# Editing an antibody Fv against a DUF1292 protein

Our target is a DUF1292 domain-containing protein from Eubacteriales: MDGGIVMEHNPLMSFNDGLEITYSDLKHNNGEDYIILYFEKPNGKESGFNSAKLKYPGNTFSEVNGFNESEMEELMKHAAKTAPLALEFSKEDSVAEV

We start from this Fv, its heavy (HC) and light (LC) chains each numbered sequentially: VH: DVQLQESGPGLVKPSQSLSLTCSVTGYSITNYSYWNWIRQFPGNKLEWMGYISFDGLKYYNPSLKNRVSITRDTSKNQFFLKLNSVTAEDTARYYCTRDEDGLDYWGQGTLVTVSA VL: DIVMTQSQKFMSTSVGDRVSITCKASQNINNFLAWYQQKPGQSPKLLIYSASTRHTGVPDRFTGSGSGTDFTLTINNMKSEDLADYFCQQEYDYPVTFGAGTKLELK

A model of the two together, with the target as the first chain:
């Protein structure tokens, strides 16, 4: 195993309709600890995916591709409930990488 | 027509474990919802104890995490609360709830008294 | 933990009044706030989620407003069946926390 690999898409949740939610390793910027949640869902086209990113803390979406407004409301429901836990996981992961 | 119902012993002795079952009908607990345990103390204070998600992810109140366990049986469409090492301060009405857009479905709640 | 403060523990009111119940969060919670109604002997009932979105079946006289740290539940044209305890709750950061509640009473 190549220890110290930075995992940008750590598993968090999987949905029967193909939506995957993953989280980044712990990030630091100007004294702020944060993560990015990644949302990816097949769009029914060959090799096509809808995608979005959410920065937590702050709950700010960015790089939204393909999701409509109703779908984004659904993503926000799950993000609100799981992002705090994903941040805890990212902190535990950074310590446990030994 | 979603319904939740708590069940379990209403009287538990100190230092023992409290175990409750939430039976869910009209909605699969593996659908995209979060399944919570909430308790309400004498005097009406509400405390969130933790959840188990549709995908089996568990998150517990840090004030209880060394005593609380939430599990599920998807084949029976049930989820469970276990609270270890109870004291009289754990006397409360225990609710199971569904969380989608807020805590939109609640069981009737079951009173658990911790007494010798 | 995020502390949710409902500074009004009791409010005296009359049928037909406009009643405003306040809730203050100890830090910014954006719009991640819900309001619940609880009548004696009953489970809490969701009224408002996302600060201002009315849950299905909740009468139009209930409105939620605010964002950030200061939130208000307003009951227009108060009715006798609205006499209850009202709780705010945040889901912005864990653990989920509730206000201590506001009880509406008749004058």
């Amino acid at each position: 195993m190549d220890g110290g690999i930075v995992m940008e898409h750590n598993p968090l949740m999987s949905f029967n309709d193909g939506l995957e939610i993953t989280y980044s390793d712990l990030k630091h910027n100007n004294g702020e600890d944060y993560i990015i949640l990644y949302f990816e869902k097949p769009n029914g086209k060959e090799s096509g995916f809808n995608s979005a990113k959410l920065k937590y803390p702050g709950n700010t979406f960015s790089e939204v591709n393909g999701f409509n407004e109703s779908e984004m409301e659904e993503l926000m429901k799950h993000a609100a409930k799981t992002a705090p836990l994903a941040l805890e996981f990212s902190k535990e992961d950074s310590v446990a990488e030994v | 027509d979603v319904q939740l119902q708590e069940s379990g012993p209403g009287l538990v002795k100190p230092s023992q474990s409290l175990s409750l079952t939430c039976s869910v009908t009209g909605y699969s607990i593996t659908n995209y919802s979060y399944w919570n345990w909430i308790r309400q103390f004498p005097g009406n204070k509400l405390e969130w104890m933790g959840y188990i998600s549709f995908d089996g992810l568990k998150y517990y109140n840090p004030s209880l995490k060394n005593r609380v366990s939430i599990t599920r049986d998807t084949s029976k469409n049930q989820f469970f609360l276990k609270l270890n090492s109870v004291t009289a301060e754990d006397t409360a009405r225990y609710y199971c709830t569904r969380d989608e857009d807020g805590l939109d479905y609640w069981g009737q709640g079951t009173l658990v008294t911790v007494s010798a | 933990d995020i502390v949710m403060t409902q500074s009004q523990k009791f409010m005296s009111t009359s049928v037909g009044d406009r009643v405003s119940i306040t809730c203050k969060a100890s830090q910014n919670i954006n719009n991640f706030l819900a309001w619940y109604q609880q009548k004696p002997g009953q489970s809490p009932k969701l009224l408002i989620y996302s600060a201002s979105t009315r849950h299905t079946g909740v009468p139009d006289r209930f409105t939620g407003s605010g964002s950030g740290t200061d939130f208000t539940l307003t009951i227009n044209n108060m009715k006798s069946e609205d006499l209850a305890d009202y709780f705010c709750q945040q889901e912005y950061d864990y653990p989920v926390t509730f206000g201590a509640g506001t009880k509406l009473e008749l004058k």

Nothing here comes from an assay: every structure and every effect on binding is a model's prediction.

## 1. HC Y34W + HC D55S

We begin with HC Y34, which lies against target M13, H78, K81 and T82 and hydrogen-bonds to H78, and HC D55, which bonds to the target's S14 backbone. This variant's predicted binding is far weaker than that of the starting design, which remains the running best.

The model cannot place the variant reliably, so we have no new contacts to read. Tryptophan may be too bulky for this site, but we cannot separate the edits.

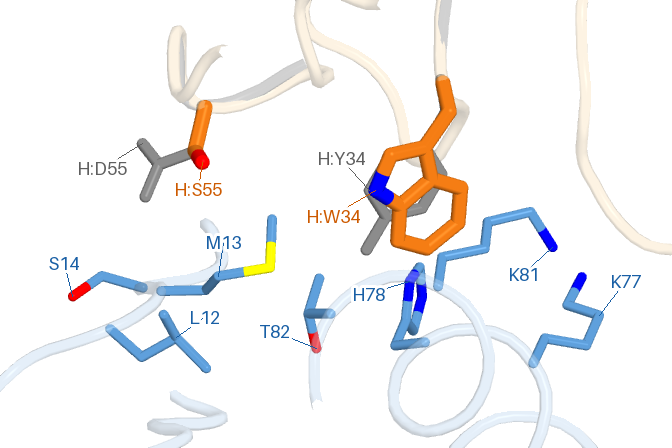
HC Y34W + HC D55S are laid onto the earlier pose near target M13, S14, H78 and K81, with old side chains gray, new ones orange and target residues blue. In every panel, a dashed line is a polar contact in that particular model; the discussion ignores those that don't recur across predictions.

## 2. HC Y32E + LC N30Q

HC Y32 rests on target F15 and bonds to the N16 backbone, while LC N30 grazes target N59. After these edits, the binder likely binds much tighter, and both go forward.

HC E32 keeps the tyrosine's contacts and also settles against N16, while LC Q30 finds no lasting partner. Elsewhere, LC Y92 reaches target M76, and HC Y59 loses its bond to target E88. A flexible polar side chain may suit the N16 loop, though these shifts hardly explain so large a gain.

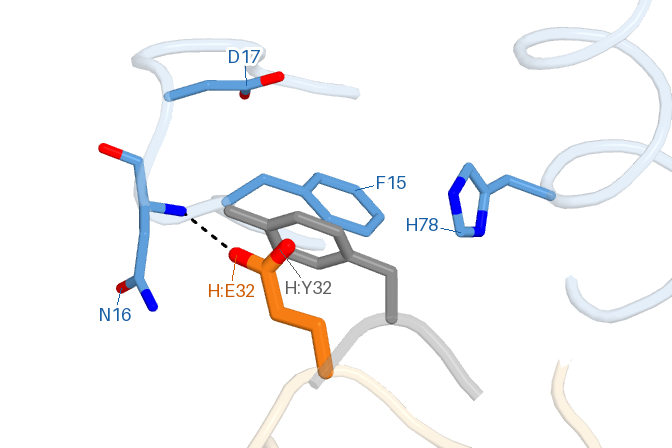
HC Y32E is shown with target F15, N16, D17 and H78.

## 3. LC F32L

LC F32 leans on M76 and K77 in a target helix. The modeled complex suggests that leucine here tightens binding, so this becomes the running best.

LC L32 keeps M76 and releases K77, which now hydrogen-bonds to LC S50. HC Y34 loses its bond to target H78. With only one edit, we can assign the credit: leucine probably covers the methionine without crowding the lysine.

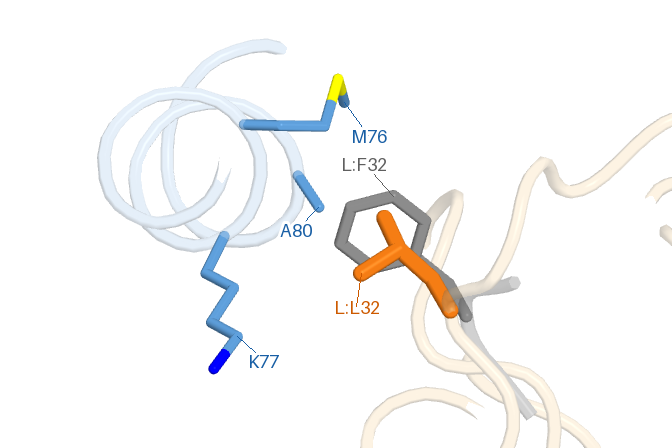
LC F32L is shown with target M76, K77 and A80.

## 4. HC F54N + LC L32V

HC F54 covers M13 and F15 on a target strand, and LC L32 touches target M76. Probably, these edits leave the binder holding the target far less tightly, so we keep neither.

HC N54 only skims the strand, and LC V32 falls short of M76. The LC S50 bond to target K77 disappears, and HC E32 ends up near target D17, a like charge. Both edits withdraw hydrophobic contact, a plausible cause of the loss.

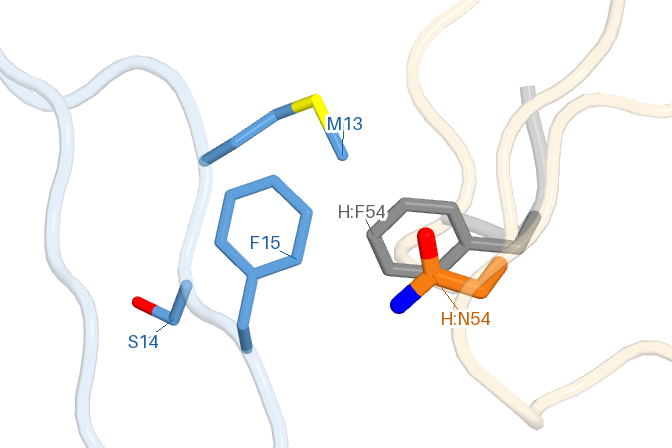
HC F54N is shown with target M13, S14 and F15.

## 5. HC E32Y + HC D101N

HC E32 sits against target F15 and N16. HC D101 forms a salt bridge with target K77, although it is also near the negative E74. Note the prediction for this pair: much weaker affinity, so the running best stands.

The restored HC Y32 still touches F15 and N16 and bonds to N16, while HC N101 offers K77 only a neutral hydrogen bond. The salt bridge may be worth more than relief from E74, but undoing HC Y32E could also contribute.

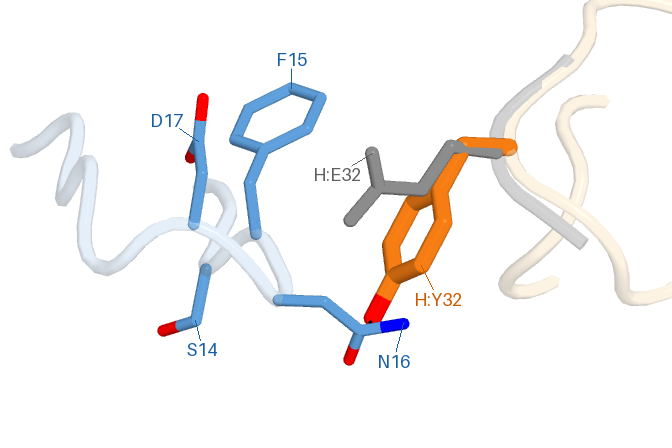
HC E32Y is shown with target S14, F15, N16 and D17.

## 6. HC Y51I + LC L32F

HC Y51 hydrogen-bonds to the backbone of target K81, and LC L32 meets target M76. In silico, these edits should lower affinity sharply, and we set them aside.

HC I51 touches K81 but has no hydroxyl for that bond, although LC Y94 picks up one to the same backbone. LC F32 returns to target K77, and the LC S50 bond vanishes. That reverses design 3, so it probably explains part of the loss.

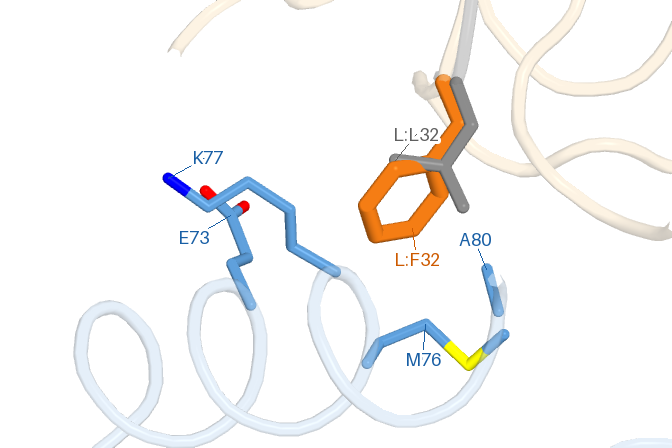
LC L32F is shown with target E73, M76, K77 and A80.

## 7. HC D55S + HC L57I + LC D93E

In the running best, HC D55 touches target M13, HC L57 spans target L12, M13, L85 and F89, and LC D93 lies against target Y56 and bonds to it. When we assess this variant, its computed binding is far weaker, and we drop it.

HC S55 and LC E93 merely brush their partners, and HC I57 loses L12 and F89. These look like conservative swaps, yet each thins the interface. Isoleucine branches closer to the backbone than leucine, which may limit its reach.

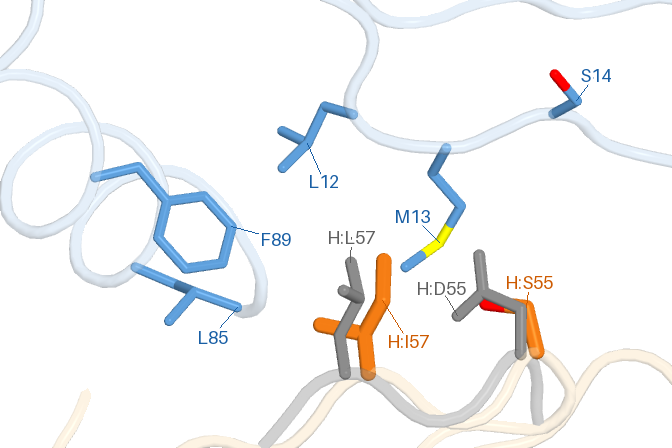
HC L57I + HC D55S are shown with target L12, M13, S14, L85 and F89.

## 8. HC Y34F + HC Y59F + LC S50G

Here we remove hydroxyls. HC Y34 touches target M13 and K81, HC Y59 lies along target P84, L85 and E88, and LC S50 bonds to target K77. After these edits, the binder likely binds as before, so the running best is unchanged.

Both phenylalanines keep the tyrosines' contacts, suggesting that the rings do the work. LC G50 gives up the K77 bond at no apparent net cost, so that bond may not be why design 3 gains.

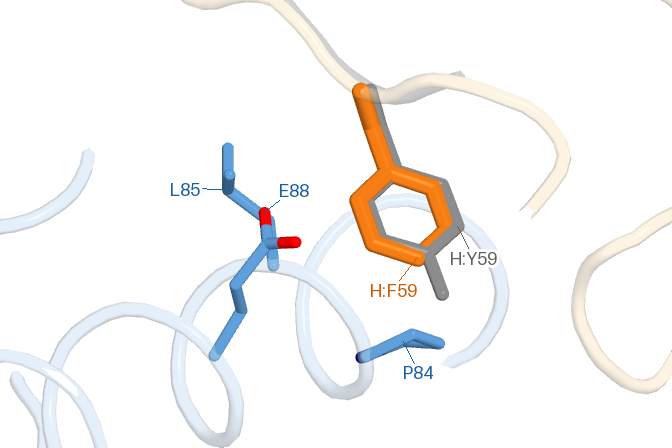
HC Y59F is shown with target P84, L85 and E88.

## 9. HC E32F + HC L57F + LC Q30N

HC E32 bonds to the target's N16 backbone, HC L57 spans the patch from target L12 to F89, and LC Q30, in the running best, reaches target M76. The modeled complex suggests that these edits loosen binding greatly, so none survives.

HC F32 keeps target F15 but loses N16. HC F57 holds L85 and F89 but not L12 or M13, and the shorter LC N30 scarcely reaches M76. A new salt bridge from LC E91 to target K81 apparently cannot compensate. Bigger hydrophobic side chains need not fit better.

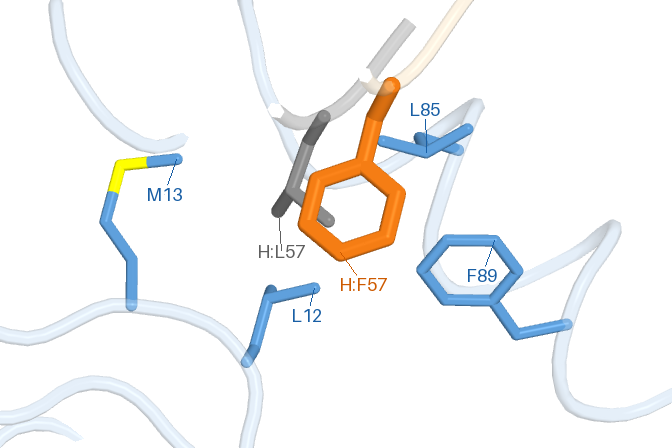
HC L57F is shown with target L12, M13, L85 and F89.

## 10. HC D55E + LC I29V

HC D55 touches target M13, while LC I29 has no regular partner on the target. Probably, these edits leave the binder holding on about as tightly, and we do not adopt them.

HC E55 still meets M13, and LC V29 stays clear of the target. Lengthening the acid presumably offers little to an uncharged methionine.

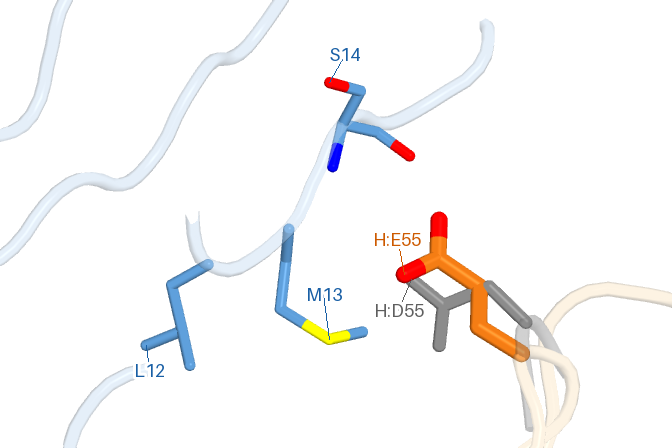
HC D55E is shown with target L12, M13 and S14.

## 11. HC E100D

HC E100 makes only glancing contact with target K81. Note the prediction for aspartate here: affinity stays about as it is, and so does the running best.

HC D100 is just as marginal. The charge is preserved, and side-chain length seems unimportant this far from the target.

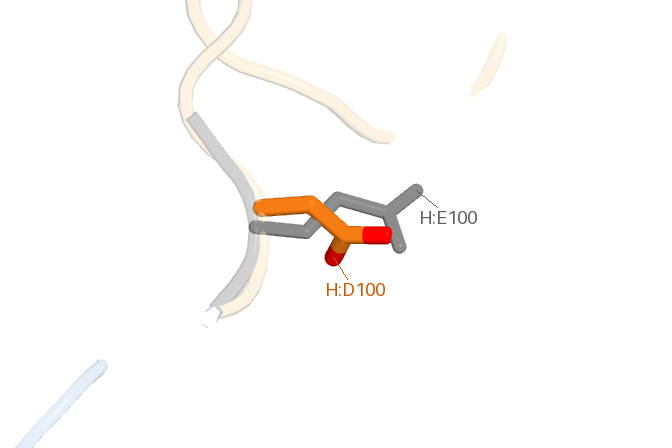
HC E100D is shown with no target residue close enough to draw.

## 12. HC S53I + HC F54V

HC S53 grazes target M13, and its neighbor HC F54 covers M13 and F15. In silico, this pair should lower affinity, so we leave it behind.

HC I53 gains contact with M13, but HC V54 loses hold of the target, and HC Y34 and HC L57 slip off M13. Alongside design 4, this suggests that HC position 54 needs a large ring, though neither design isolates it.

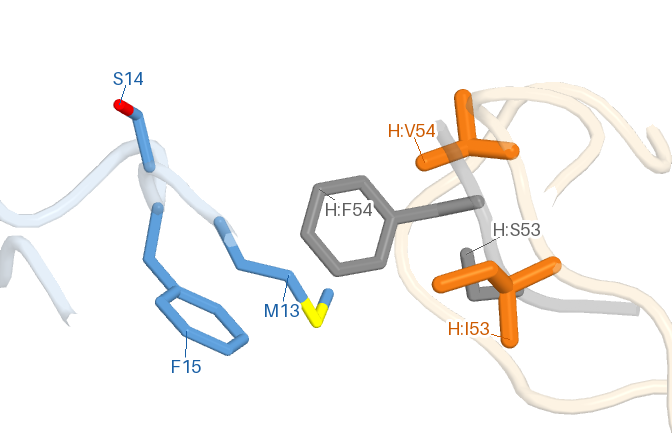
HC F54V + HC S53I are shown with target M13, S14 and F15.

## 13. HC S53T

Now we add just a methyl group to HC S53, at the edge of target M13. This variant's predicted binding is on par with that of the running best, which we keep.

HC T53 settles against M13, while HC L57 loses target L12 and M13. We may simply be trading one contact for another.

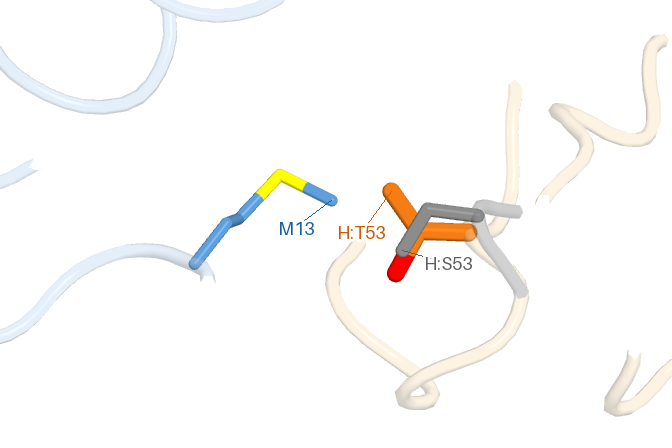
HC S53T is shown with target M13.

## 14. HC D55L + LC Y92N

HC D55 touches target M13. LC Y92 lies against target N59 and M76, with a backbone hydrogen bond to N59. After these edits, the binder likely binds far more loosely, and we discard them.

HC L55 keeps M13, but LC N92 only brushes target N59 and A80, and LC D93 no longer lies against target Y56. The missing tyrosine ring is the likelier cause, since the lost contacts cluster around it.

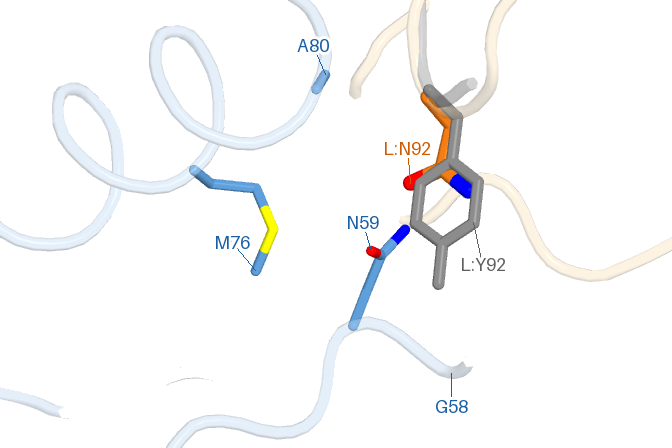
LC Y92N is shown with target G58, N59, M76 and A80.

## 15. HC Y34F + HC S53T + HC D55I

All three positions border target M13: HC Y34 and HC D55 touch it, and HC S53 grazes it. The modeled complex suggests that these edits tighten binding, giving us a new running best.

All the new side chains contact M13, and HC F34 keeps target K81 and adds T82. HC L57 gives up target L12 and M13. A less polar surround probably suits the methionine. HC Y34F and HC S53T appear in earlier neutral designs, which points toward HC D55I, but the combination may be what matters.

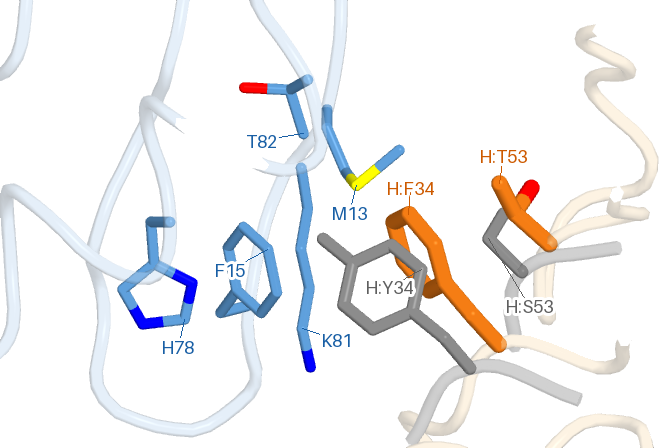
HC Y34F + HC S53T are shown with target M13, F15, H78, K81 and T82.

## 16. HC L57I + LC Y92N

HC L57 now rests on target L85 and F89, and LC Y92 on target N59. Probably, these edits leave the binder holding the target much less tightly, so the running best stays.

HC I57 again loses F89, and LC N92 offers N59 a backbone hydrogen bond in place of the tyrosine's broader contact. Each edit also appears in an earlier large loss, so either or both may be responsible.

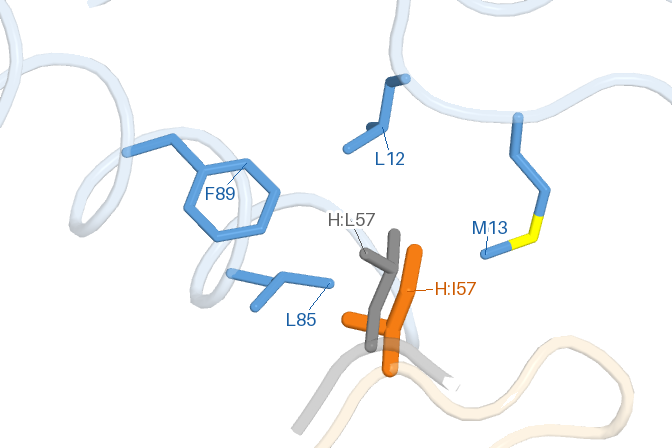
HC L57I is shown with target L12, M13, L85 and F89.

## What this target wants

Our best overall is design 15: VH: DVQLQESGPGLVKPSQSLSLTCSVTGYSITNESFWNWIRQFPGNKLEWMGYITFIGLKYYNPSLKNRVSITRDTSKNQFFLKLNSVTAEDTARYYCTRDEDGLDYWGQGTLVTVSA VL: DIVMTQSQKFMSTSVGDRVSITCKASQNIQNLLAWYQQKPGQSPKLLIYSASTRHTGVPDRFTGSGSGTDFTLTINNMKSEDLADYFCQQEYDYPVTFGAGTKLELK

It carries HC Y32E + HC Y34F + HC S53T + HC D55I + LC N30Q + LC F32L. Its interface is confidently modeled, and its predicted binding is far stronger than the starting design's.

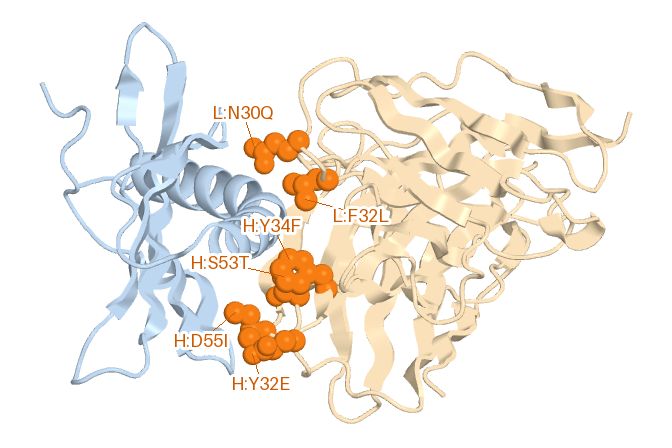
The whole final complex shows the target in pale blue, the binder in pale orange and the side chains that differ from the start as orange spheres.

The predictions favor a largely hydrophobic cover over target M13 and F15, built from HC F34, T53, F54 and I55. Along the target's helices, they favor HC L57 against L85 and F89, a ring at HC 59 over P84 and L85, and LC L32 against M76, with LC Q30 alongside. LC Y92 meets target N59, and LC Y94 lies over target A80, K81 and P84.

The favored polar contacts are HC E32 at target N16, HC Y51 at the target's K81 backbone and LC D93 at target Y56. Acids at HC 99 and 101 pair with target K81 and K77, and HC K65 pairs with target E88.

As for what to avoid, the predictions disfavor designs that shrink HC F54 or LC Y92, reshape HC L57, neutralize HC D101, put tryptophan at HC 34, or put a ring at position 32 of either chain. Most of that evidence comes from combined edits, so it is firmest for leucine over phenylalanine at LC 32, which we see on its own.